Editing a nanobody against the bacterial mRNA interferase RelE/StbE

The target was RelE/StbE: MRQINYSRDALKTLVGLPANTATRIRAKIAQYAAAPKAQTNNVKALQGSKGYFRLRVGDWRVIFRDDGTVILIVKVAARGSAYD

The starting nanobody, numbered sequentially along its chain, was: ELQLVESGGGLVQAGGSLTVSCAASGSISNLFIMGWSRQAPGKERELVAEIFSDGSLRYADTVKGRFTISRDNAKNTLYLQMNSLKPEDTAMYYCAAFKYNRSTDVFTEYWGQGTQVTVSG

Every structure here was computed, and every verdict on binding came from a prediction rather than a measurement.

We begin with Phe107→Leu in the binder's CDR3. The phenylalanine lay against target Arg8 and Leu11 and shared a backbone hydrogen bond with Tyr6. This variant was predicted to be a far weaker binder than the starting design, which remained the incumbent. It could not be placed reliably on the target, suggesting that the ring was an important support.

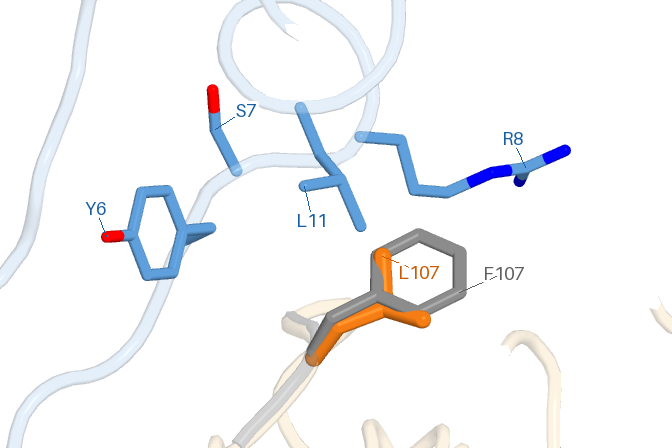
Phe107→Leu is shown with the old side chain gray, the new one orange, and target Tyr6, Ser7, Arg8 and Leu11 blue. Throughout, dashed lines are the polar contacts of just the one model drawn; only those that persist from model to model count as bonds in the text.

Tyr100→Phe altered a CDR3 residue that leaned on target Arg8 and hydrogen-bonded to it. With this edit, the predicted hold was about unchanged, and the incumbent stayed. The ring still met Arg8, though the hydrogen bond vanished and binder Val106 left target Tyr6. The hydroxyl seemed dispensable.

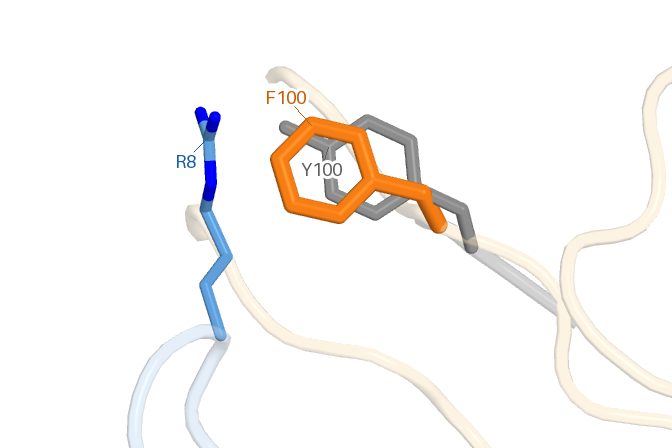
Tyr100→Phe is shown beside target Arg8.

Phe32→Tyr added a hydroxyl to a CDR1 ring resting on target Leu11. In predicted binding, the variant was improved, and it became the incumbent. Tyrosine touched the same leucine, so the contacts did not explain the gain.

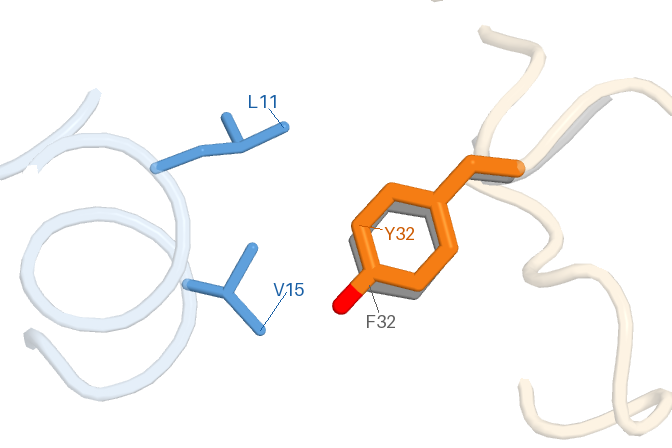
Phe32→Tyr is shown with target Leu11 and Val15.

Phe107→Tyr made the same addition to the residue meeting target Tyr6, Arg8 and Leu11. Binding was expected to be better, and this edit was carried forward too. The contacts all persisted. Perhaps tyrosine preserved the flat packing surface while better suiting the polar surroundings of Arg8.

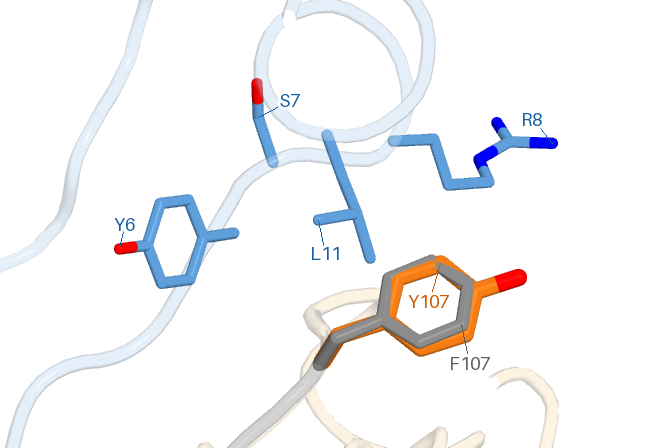
Phe107→Tyr is shown with target Tyr6, Ser7, Arg8 and Leu11.

Ile33→Val shortened a CDR1 side chain that touched target Leu11 in the incumbent. Once edited, the binder was predicted to grip far more loosely, so isoleucine stayed. Valine made no lasting contact, probably because it could not reach the leucine.

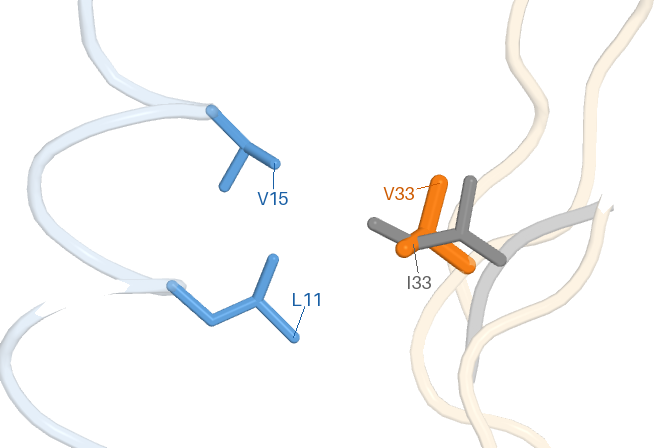
Ile33→Val is shown near target Leu11 and Val15.

Asp105→Leu replaced a CDR3 acid that formed a salt bridge with target Arg8. The thing to know about this edit is that it weakened the predicted interaction and was dropped. Leucine found no stable partner, and the lost charge pairing was the likely cost.

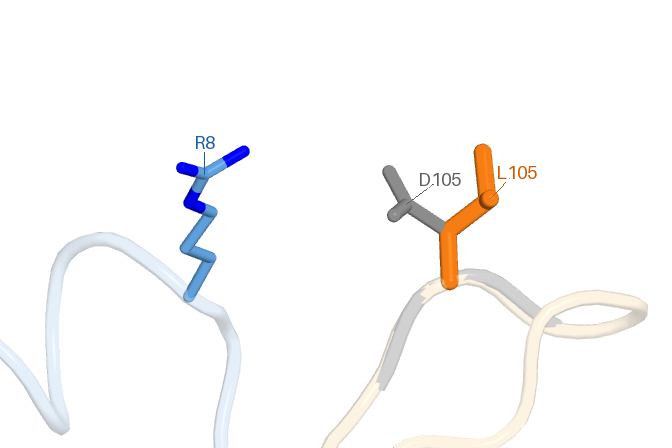
Asp105→Leu is shown beside target Arg8.

Tyr32→Leu revisited the CDR1 ring on target Leu11. This variant was modelled as a much weaker binder than the incumbent and was set aside. Leucine still reached Leu11, while the binder's framework Glu44 traded its salt bridge with target Lys28 for a hydrogen bond to Gln31. A broad ring may have seated the binder in a way leucine could not.

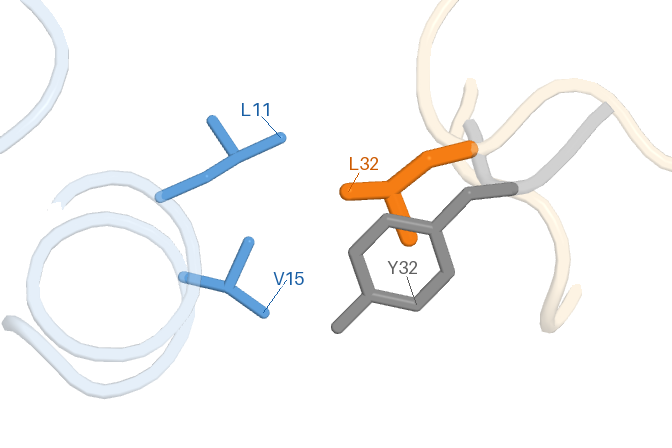
Tyr32→Leu is shown with target Leu11 and Val15.

Arg58→Trp took us to CDR2, where arginine hydrogen-bonded to the backbone of target Val15 and Leu17 and rested on Ala19. With tryptophan, the predicted hold loosened drastically, and arginine was retained. No dependable binding arrangement emerged. Presumably a rigid indole could not replace a flexible side chain offering several hydrogen-bond donors.

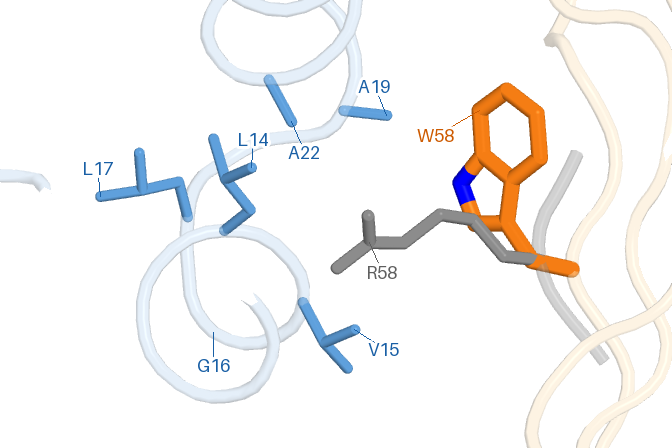
Arg58→Trp is shown with target Leu14, Val15, Gly16, Leu17, Ala19 and Ala22.

Tyr107→Met exchanged the binder residue that paired with target Tyr6 and covered Arg8 and Leu11. In computed binding, the variant was severely impaired, and it went no further. Its position on the target was uncertain. As with leucine, hydrophobic character alone seemed insufficient here.

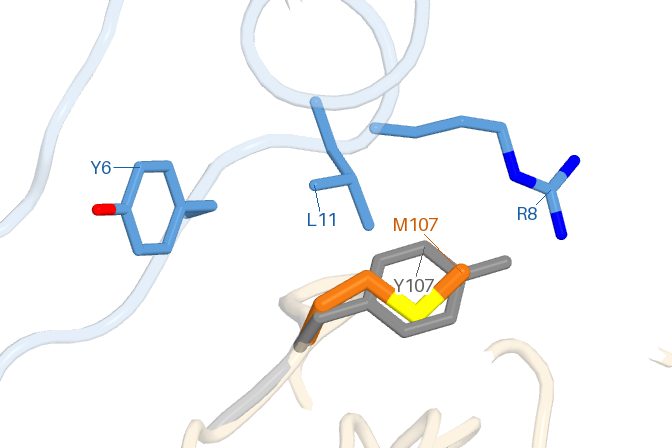
Tyr107→Met is shown with target Tyr6, Arg8 and Leu11.

Phe98→Leu changed a CDR3 ring nestled against target Tyr6, Leu11 and Arg26. Binding was expected to be comparable, so the incumbent stood. Leucine kept Tyr6 and Leu11 but not Arg26. Elsewhere, binder Tyr100 regained a hydrogen bond to target Arg8, and binder Ile33 lost Leu11. A smaller hydrophobic residue apparently sufficed.

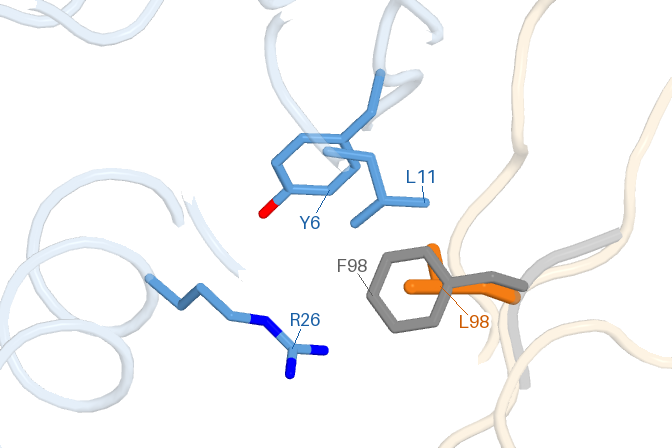
Phe98→Leu is shown with target Tyr6, Leu11 and Arg26.

Tyr100→Glu put an acid where the binder's ring lay against target Arg8. Once this edit was made, the modelled grip was looser than the incumbent's, and tyrosine stayed. Glutamate did form a salt bridge with Arg8, while binder Val106 gained target Tyr6 and binder Ile33 lost target Leu11. The new charge pair may have been worth less than a ring against the arginine.

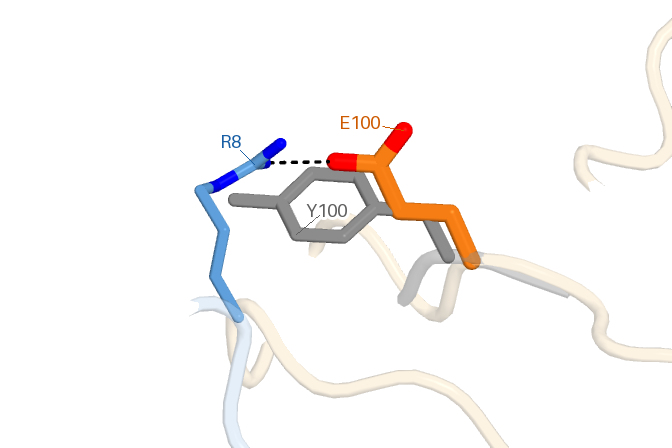
Tyr100→Glu is shown beside target Arg8.

Val106→Leu enlarged a CDR3 residue touching target Asn5 and Leu72. This edit left the predicted interaction essentially alone and was not adopted. Leucine kept both partners, although binder Ile33 came off target Leu11. The extra bulk seemed to offer no net benefit.

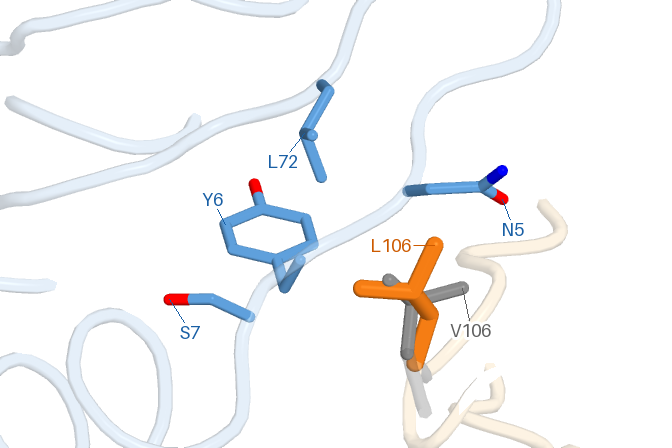
Val106→Leu is shown with target Asn5, Tyr6, Ser7 and Leu72.

Glu109→Trp replaced a CDR3 residue that shared a backbone hydrogen bond with target Ile4, touched Tyr6 and formed a salt bridge with Arg26. The variant was predicted to be a far weaker binder than the incumbent and was discarded. No trustworthy complex emerged, leaving both bulk and lost charge as possible causes.

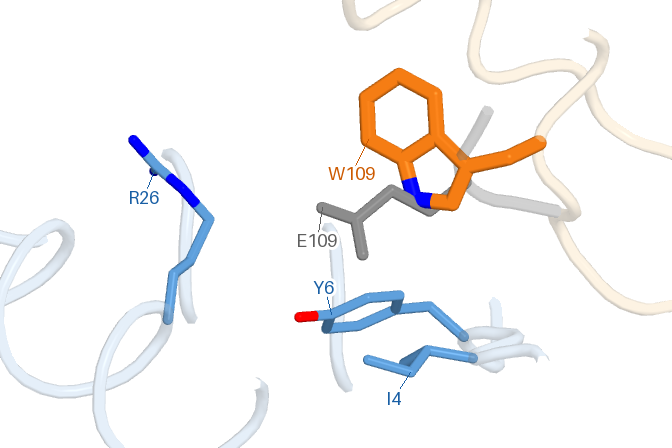
Glu109→Trp is shown with target Ile4, Tyr6 and Arg26.

Val106→Ile returned to the binder's contact with target Asn5 and Leu72. With isoleucine, the computed hold loosened, so valine remained. Isoleucine touched only Asn5, and binder Tyr100 switched from packing against target Arg8 to hydrogen-bonding with it. Since the equally large leucine was tolerated, shape was the likelier problem.

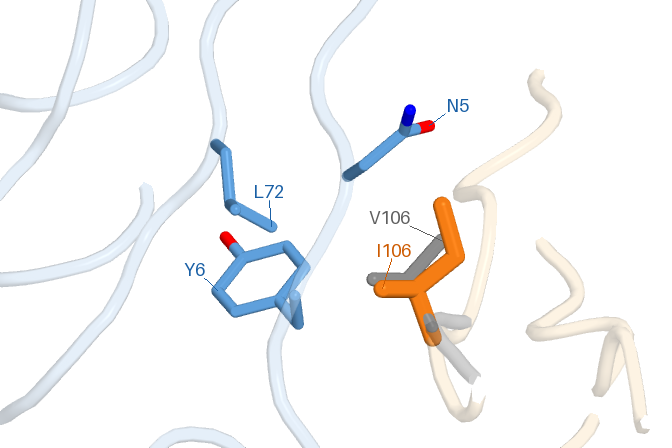
Val106→Ile is shown with target Asn5, Tyr6 and Leu72.

Glu109→Leu again replaced the acid that met target Ile4, Tyr6 and Arg26. In predicted binding, this variant was improved, and it became the incumbent. Only the backbone bond to Ile4 survived, so the contacts did not account for the gain. The salt bridge appeared expendable, which pointed to size or shape as tryptophan's difficulty.

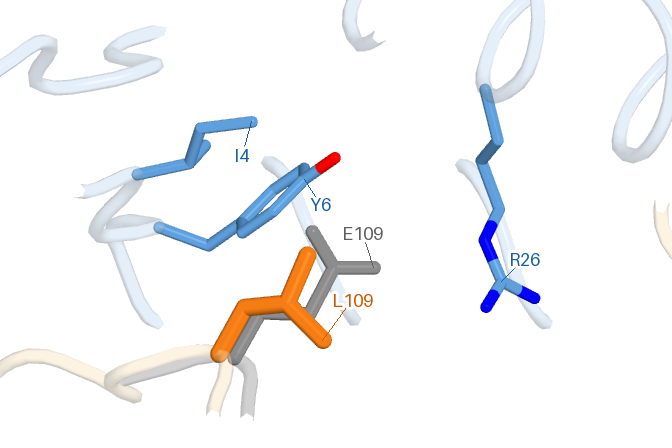
Glu109→Leu is shown with target Ile4, Tyr6 and Arg26.

Tyr107→Asn put a small amide at the binder position meeting target Tyr6, Arg8 and Leu11. Binding was expected to be much poorer, and tyrosine was kept. Asparagine retained the Tyr6 backbone bond and Leu11 but lost Arg8. The binder shifted, and its Asp105 salt bridge broke, suggesting that the ring had helped organize the contacts around Arg8.

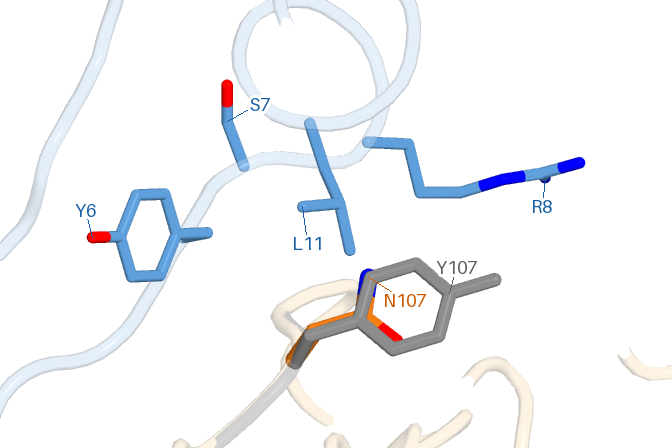
Tyr107→Asn is shown with target Tyr6, Ser7, Arg8 and Leu11.

Tyr100→Phe came up again, now in an incumbent whose tyrosine simply leaned on target Arg8. Once edited, the binder was predicted to grip about as tightly, and the incumbent stayed. Phenylalanine made the same contact, again suggesting that the ring did the work.

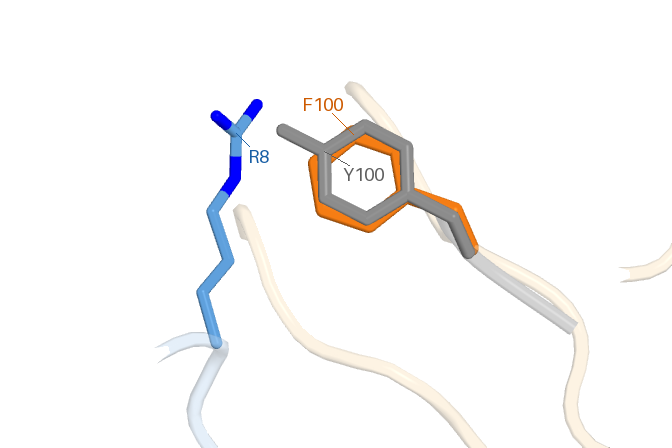
Tyr100→Phe is shown next to target Arg8.

Phe52→Leu changed a CDR2 ring lying on target Val15. The point about this edit is that it weakened the modelled interaction, so it was not kept. Leucine only grazed Val15, probably offering too little surface to cover it.

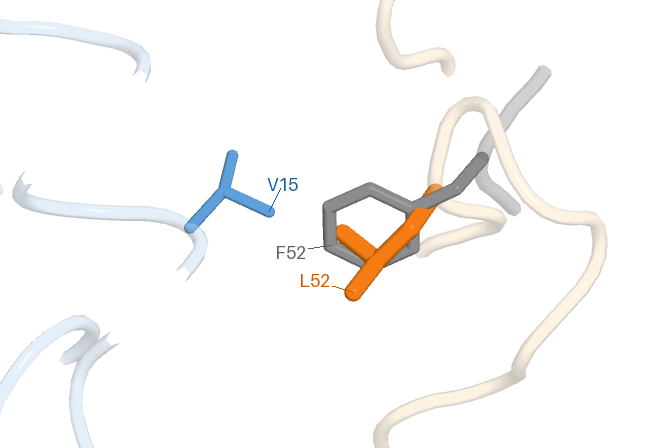
Phe52→Leu is shown beside target Val15.

Glu50→Leu replaced the CDR2 acid that formed a salt bridge with target Arg26. This variant was predicted to be a far weaker binder than the incumbent, which stood. It had no reliable placement on the target. With binder Glu109 already gone, the edit may have left Arg26 at the interface without a countercharge.

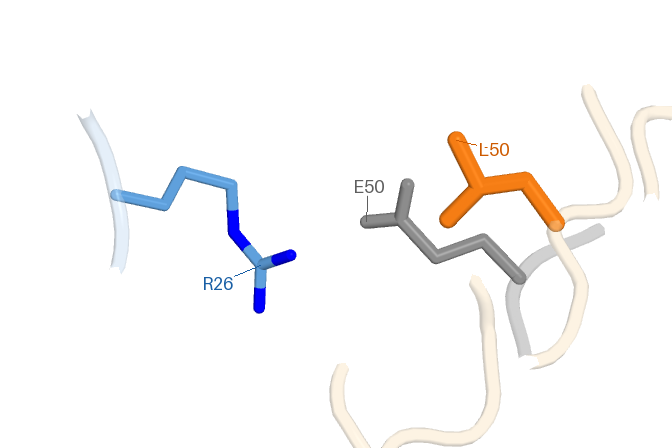
Glu50→Leu is shown beside target Arg26.

The best design overall carried Phe32→Tyr + Phe107→Tyr + Glu109→Leu. It was predicted to bind far better than the start, with moderate confidence in its modelled interface.

Its sequence was: ELQLVESGGGLVQAGGSLTVSCAASGSISNLYIMGWSRQAPGKERELVAEIFSDGSLRYADTVKGRFTISRDNAKNTLYLQMNSLKPEDTAMYYCAAFKYNRSTDVYTLYWGQGTQVTVSG

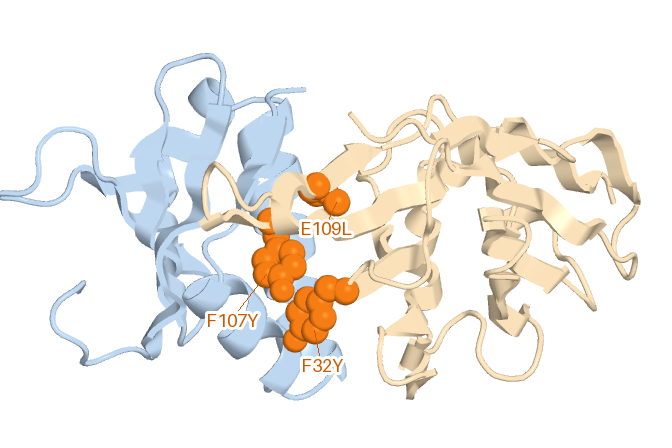
The final complex is shown with the target pale blue, the binder pale orange, and the side chains that differ from the start as orange spheres.

So what did this target want? The predictions favored a binder whose CDR3 backbone paired with target Ile4 and Tyr6, and whose side chains gathered around target Arg8 and Leu11. On the binder, that meant an aromatic ring at 107, preferably tyrosine, either tyrosine or phenylalanine at 100, and aspartate at 105. Position 98 accepted phenylalanine or leucine, 106 accepted valine or leucine, and 109 did best with leucine. Binder Tyr32, Ile33 and Phe52 covered the hydrophobic patch of target Leu11 and Val15, while binder Arg58 bonded to the target's backbone and binder Glu50 paired with target Arg26.

The predictions argued against removing the binder's rings at 32, 52, 100 or 107, shortening Ile33, or placing isoleucine at 106 or tryptophan at 58 or 109. They also favored judging each salt bridge in its own setting: replacing the acids at 50 and 105 with leucine was costly, yet the same exchange helped at 109, and a new bridge at 100 did not make up for a lost ring.